The target, a DUF493 domain-containing protein from a Flavobacteriales bacterium, has the sequence: MDKYKGLKEKLSKQEFPCKYMFKFIITQAKLVELNPYFKDAQIKTKPSSKGTYISFTAVVIAVSADEIIERYKSLSHIEGLISL

The starting binder, a 125-residue nanobody, has the sequence: QVQLVESGGGSVQAGGSLRLSCAASGNVSRLVLMGWFRQGPGKEREGVASIIRPLGTIYYTDSVKGRFTISQDNAKNTIYLQMNSLKPEDTAMYFCAGAVRLVGVPLSVDQYDYWGRGTQVTVSS

The site comprises the target's N-terminus, the helix bearing Tyr72, Leu75 and Ser76, and the loop from Ile78 to Leu84, together with Phe24, Ile25 and Tyr53. The binder's CDR3 pairs backbone to backbone with that loop and reaches the N-terminus, while CDR1 and CDR2 gather around target Ile82. Residues are numbered sequentially along each chain, not by an antibody scheme. All structures and binding outcomes here are computed rather than measured.

The first candidate, L55F with R101L, is predicted to engage the target less strongly than the starting design, which remains the incumbent, or best so far. Binder Leu55 originally rests against target Ile25, and binder Arg101 hydrogen-bonds to the backbone of target Ser76. A leucine side chain cannot make that bond, but no reliable pose emerges to show which mutation matters.

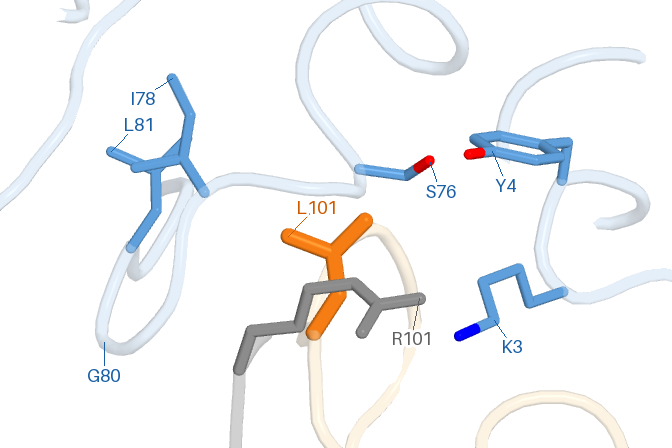
R101L is shown near target Lys3, Ser76 and Leu81, with the old side chain gray, the new one orange and target residues blue. Each close-up shows one of several predicted models, with close polar atoms joined by dashes; the discussion ignores those that don't recur across predictions.

For I52N with R101K, predicted affinity is lower than the incumbent's. Asparagine puts a polar group where binder Ile52 meets target Ile82, and lysine keeps arginine's charge without its hydrogen-bonding geometry. Either could be costly, though the new contacts are uncertain.

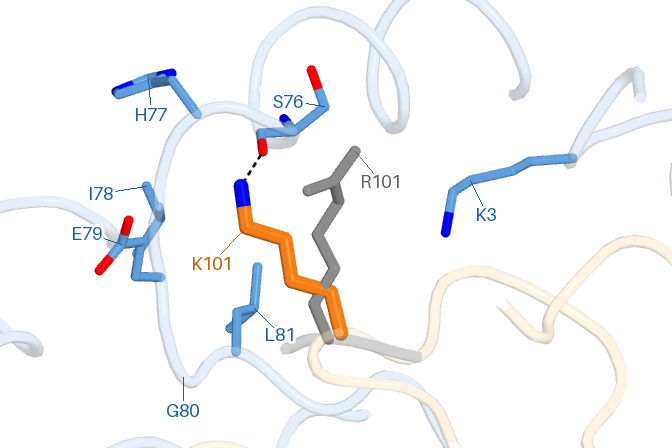
R101K is shown beside target Lys3, Ser76 and Ile78.

If L102A and S108D are made, binding is likely to be poorer. Binder Leu102 lies against target Ile82 and pairs with the backbone of target Leu81 and Ser83, whereas binder Ser108 has no steady partner. Lost hydrophobic packing is a plausible cause, but the complex cannot be modelled with confidence.

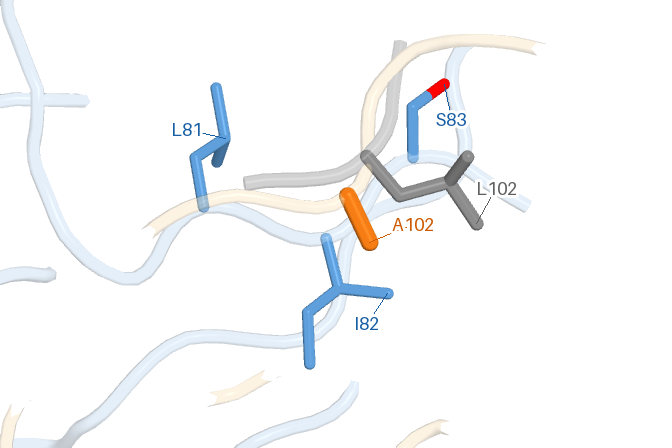
L102A is shown against target Leu81, Ile82 and Ser83.

Pairing L55D with D110G impairs predicted binding. It puts a charge where the binder meets nonpolar target Ile25 and removes the side chain lying along target Met1, Asp2 and Lys3. Without a dependable pose, both remain only possible explanations.

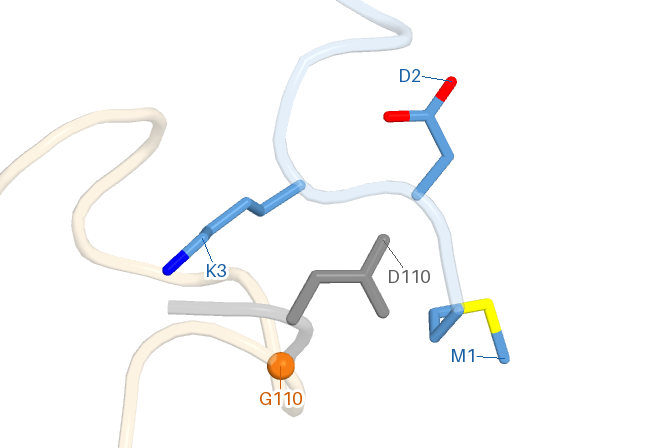
D110G is shown beside target Met1, Asp2 and Lys3.

The candidate carrying L55F and D110P is expected to bind less strongly than the incumbent. Phenylalanine may crowd target Ile25, and proline may constrain CDR3 beside the target's N-terminus, although the binder's placement is again unresolved.

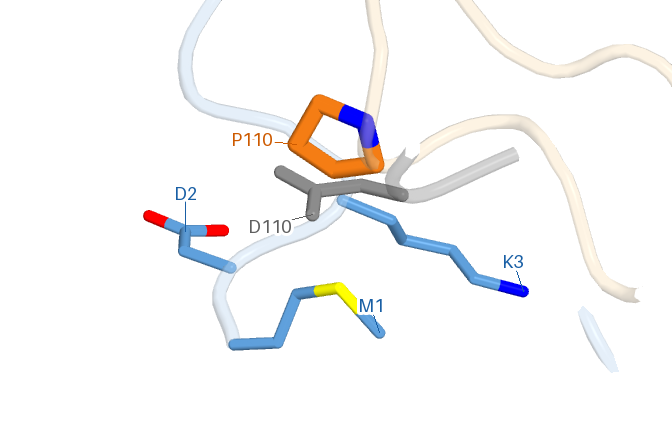
D110P is shown beside target Met1, Asp2 and Lys3.

With T57R and V103L, computed affinity is higher, and this candidate becomes the incumbent. Binder Arg57 reaches target Leu84, where threonine had no lasting contact. Binder Leu103 keeps valine's contact with target Tyr72 and exchanges target Tyr4 for Ser76 and Leu81. Both longer side chains may improve packing, so neither takes sole credit.

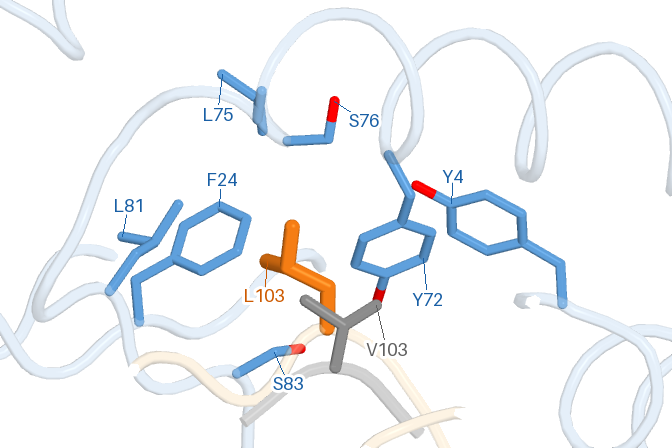
V103L is shown among target Tyr4, Tyr72, Ser76 and Leu81.

If V105E is added, binding is predicted to be far better, and the mutation is carried forward. Binder Val105 leaned on target Gly6; Glu105 instead forms a backbone-to-backbone hydrogen bond with target Lys3. Binder Ser108 and Asp110 also settle against target Lys3 and Asp2, respectively, despite the aspartates' like charges. No salt bridge appears at Glu105, so the gain may reflect a better-seated loop.

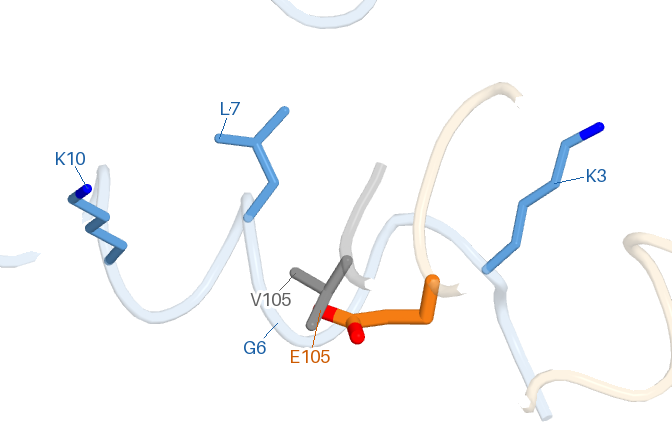
V105E is shown near target Lys3, Gly6, Leu7 and Lys10.

Combining V100R with R101W greatly impairs modelled binding. Binder Arg100 gains a salt bridge to target Glu79, but binder Trp101 gives up arginine's hydrogen bonds to the backbone of target Ser76 and Ile78, lying instead against Lys3, Ser76 and Leu81. The whole pose shifts, perhaps to accommodate the bulky ring.

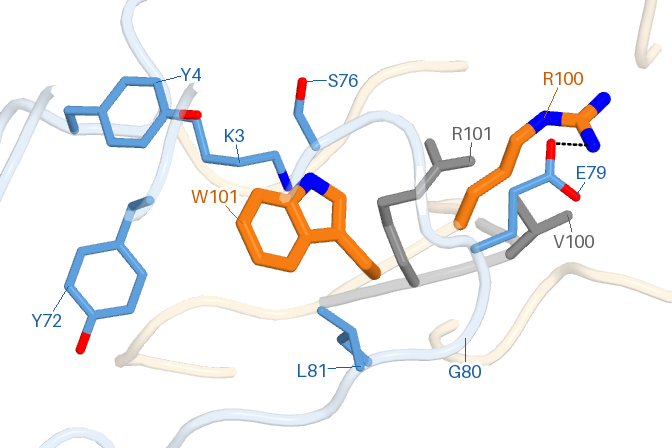
V100R and R101W are shown with target Lys3, Ser76, Glu79 and Leu81.

The V109T candidate is predicted to engage the target about as strongly as the incumbent, which stays. Binder Thr109 hydrogen-bonds to the backbone of target Met1, where valine had no stable contact. At a chain end, such a bond may merely replace one to water.

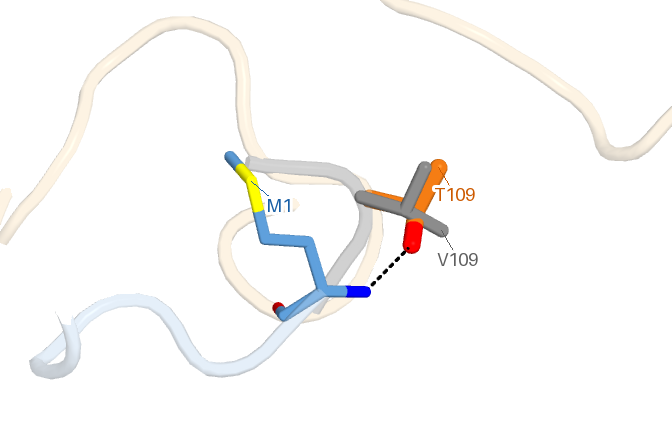
V109T is shown beside target Met1.

For L102I with D110N, computed affinity is far lower. Binder Ile102 retains leucine's backbone pairing and its contact with target Ile82. Binder Asn110 bonds to the backbone of target Met1 but loses aspartate's hold on target Asp2 and Lys3. That loss, or strain from isoleucine's branching near the backbone, may contribute, though the contacts hardly explain so large a drop.

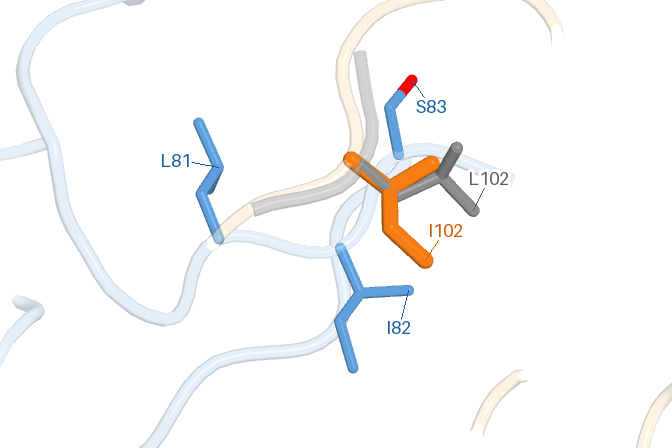
L102I is shown against target Leu81, Ile82 and Ser83.

If P54G and L103S are made, binding is likely to be much poorer. Binder Gly54 only grazes target Tyr53, against which proline sat. Binder Ser103 hydrogen-bonds to target Tyr4 but abandons target Leu75, Ser76 and Leu81. The polar bond appears a poor exchange for nonpolar packing at both positions.

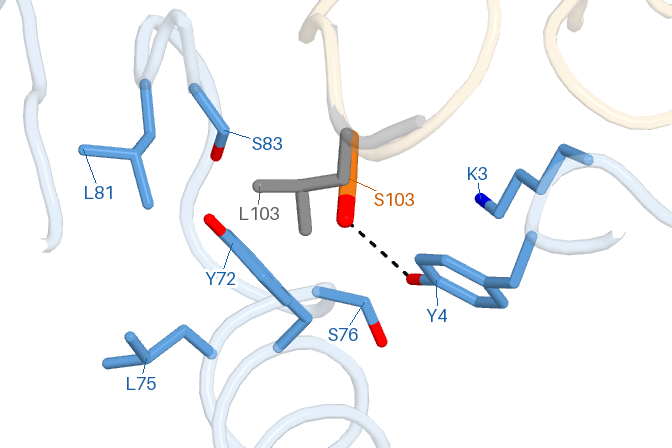
L103S is shown among target Tyr4, Leu75, Ser76 and Leu81.

Together, R30P and R101A weaken predicted binding. Binder Pro30 cannot keep the salt bridge to target Glu79, and binder Ala101 loses the hydrogen bonds to the backbone of target Ser76 and Ile78. Either lost polar anchor could account for the decline.

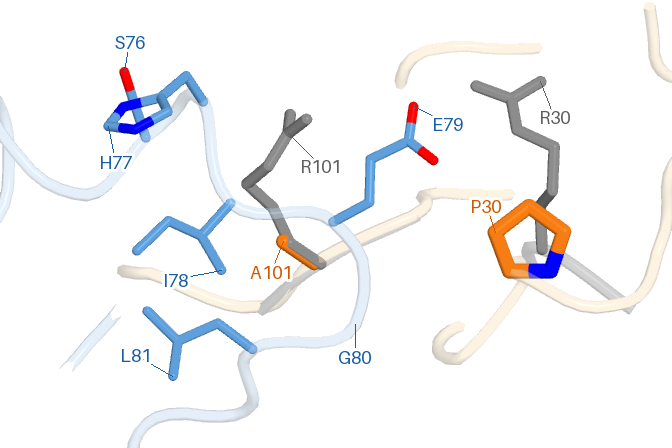
R30P and R101A are shown with target Ser76, Ile78 and Glu79.

The L102N candidate is expected to bind less strongly than the incumbent. Binder Asn102 preserves the backbone pairing with target Leu81 and Ser83 but no longer covers Ile82. This isolated mutation suggests that the hydrophobic side chain contributes beyond the backbone bonds.

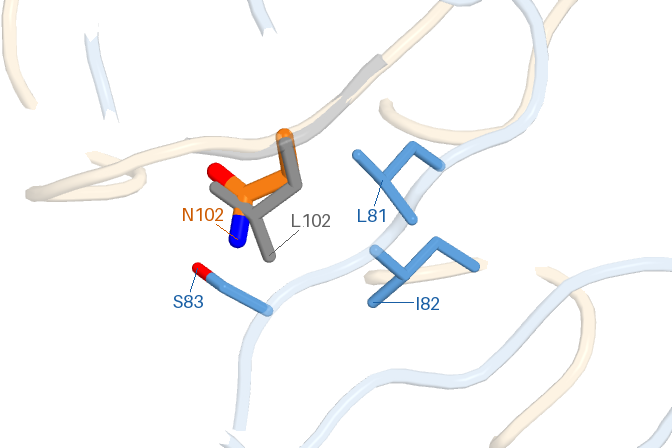
L102N is shown against target Leu81, Ile82 and Ser83.

With R53I and R101N, predicted affinity is higher, and both pass into the incumbent. Binder Asn101 keeps the hydrogen bonds to the backbone of target Ser76 and Ile78, while its packing moves from Ser76 to Leu81. A compact, neutral donor may suit this spot. Binder position 53 makes no persistent contact before or after, but an indirect contribution cannot be excluded.

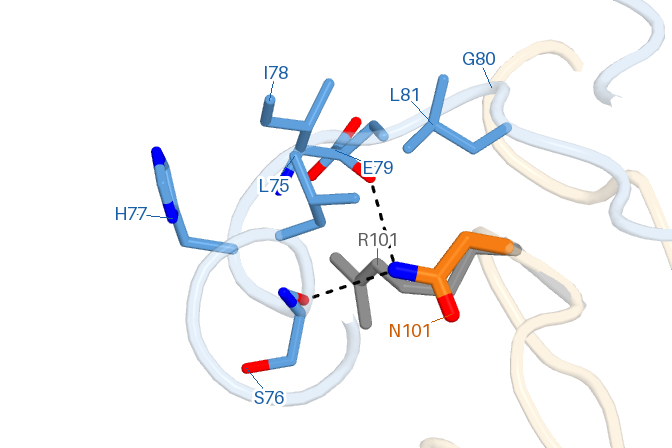
R101N is shown beside target Ser76, Ile78 and Leu81.

If R30K and L103K are made, binding is expected to be far poorer. Binder Lys30 could in principle still pair with target Glu79, whereas binder Lys103 would bring a charge against target Leu75 and Leu81. Burying that charge is a plausible penalty, but there is no trustworthy pose to confirm it.

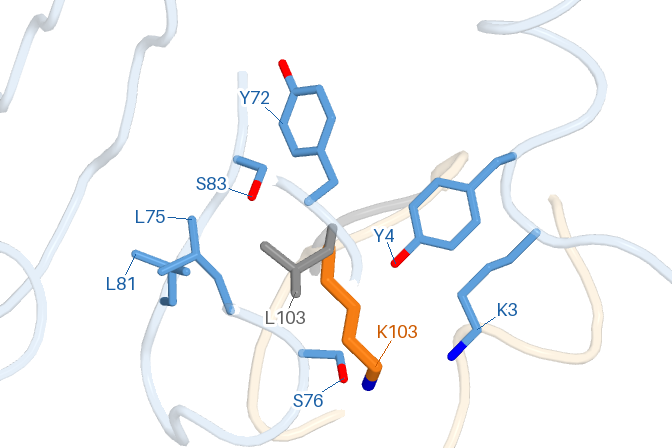
L103K is shown among target Tyr72, Leu75, Ser76 and Leu81.

V100T leaves predicted binding about where it was and is not retained. Threonine resembles valine in shape, and binder Thr100 keeps both the contact with target Glu79 and the backbone bond to target Gly80.

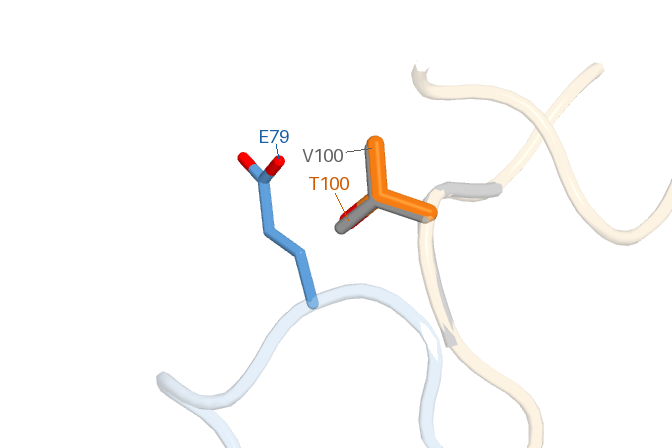
V100T is shown beside target Glu79.

The candidate bearing L103F and E105D is modelled to engage the target far less strongly. Binder Phe103 reaches target Tyr4, Phe24 and Tyr72 but leaves Leu75. Binder Asp105 loses the backbone bond to target Lys3, from which binder Ser108 and Gln111 also withdraw. Either the larger ring or the shorter acid may unseat this stretch of CDR3.

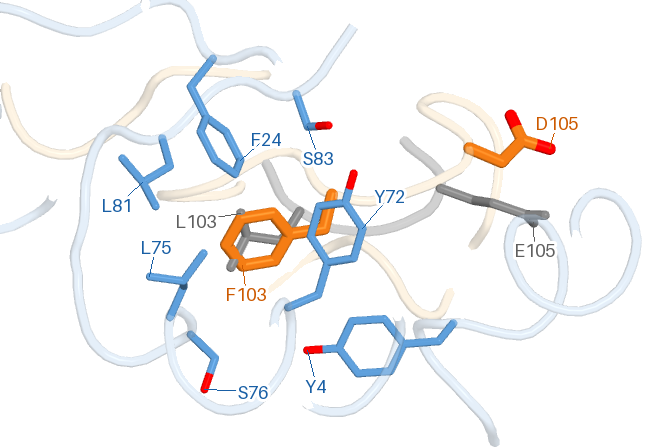
L103F and E105D are shown with target Tyr4, Phe24, Tyr72 and Leu81.

For L102T with D110K, computed affinity is lower. Binder Thr102 still touches target Ile82, but a side-chain hydrogen bond replaces its backbone pairing with target Ser83. Binder Lys110 loses target Met1 and Asp2, touching only Lys3. Removing the like-charge pairing with target Asp2 apparently does not offset these changes.

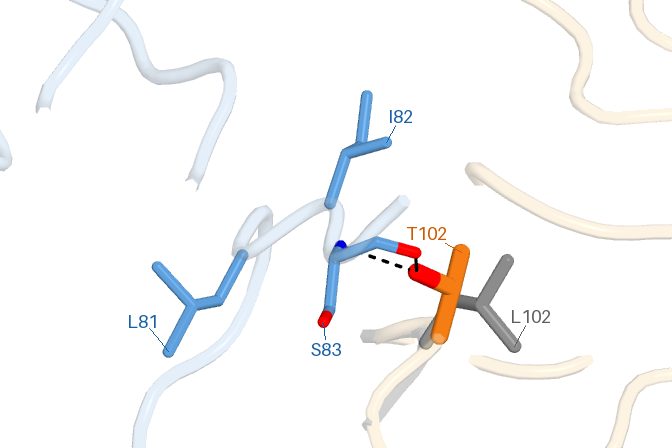
L102T is shown against target Leu81, Ile82 and Ser83.

If N101D is made, binding is likely to be poorer. Binder Asp101 gains a salt bridge to target Lys3 but lacks the amide that donates hydrogen bonds to the backbone of target Ser76 and Ile78. Binder Glu105 also loses its backbone bond to target Lys3. The lost bonds seem to outweigh the new charge pair.

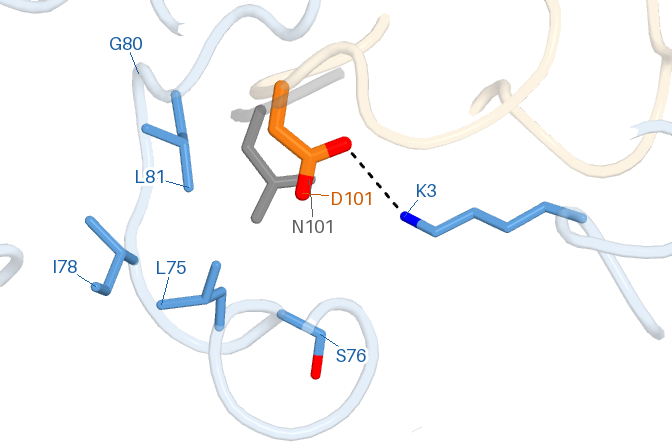
N101D is shown near target Lys3, Ser76 and Ile78.

The best design overall carries R53I, T57R, R101N, V103L and V105E. It has a confidently modelled interface and is predicted to bind far better than the starting nanobody.

Its sequence is: QVQLVESGGGSVQAGGSLRLSCAASGNVSRLVLMGWFRQGPGKEREGVASIIIPLGRIYYTDSVKGRFTISQDNAKNTIYLQMNSLKPEDTAMYFCAGAVNLLGEPLSVDQYDYWGRGTQVTVSS

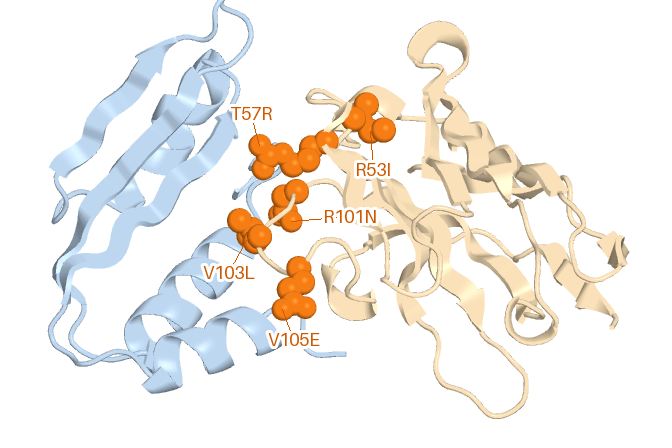
The final complex is shown with the target pale blue, the binder pale orange and the side chains that differ from the start as orange spheres.

The predictions favor a binder whose CDR3 pairs with the backbone of target Gly80, Leu81 and Ser83 while holding the N-terminus. They favor leucine at binder position 102, over target Ile82, and at 103, against target Leu75 and Leu81. Binder position 101 appears to need a hydrogen-bond donor such as asparagine, while 100 accepts valine or threonine. Glutamate at 105 gives the clearest individual gain, with binder Asp110 best retained alongside it. Around this core, the favored design keeps binder Arg30 paired with target Glu79, nonpolar binder residues at 32, 52, 54 and 55, and binder Arg57 against target Leu84.

The predictions disfavor aspartate at binder position 101 and asparagine at 102. On the less direct evidence of paired mutations, they also disfavor nonpolar residues or lysine at 101, small or β-branched residues at 102, and polar, charged or aromatic residues at 103. A new salt bridge is not expected to help when it comes at the cost of hydrogen bonds to the target's backbone.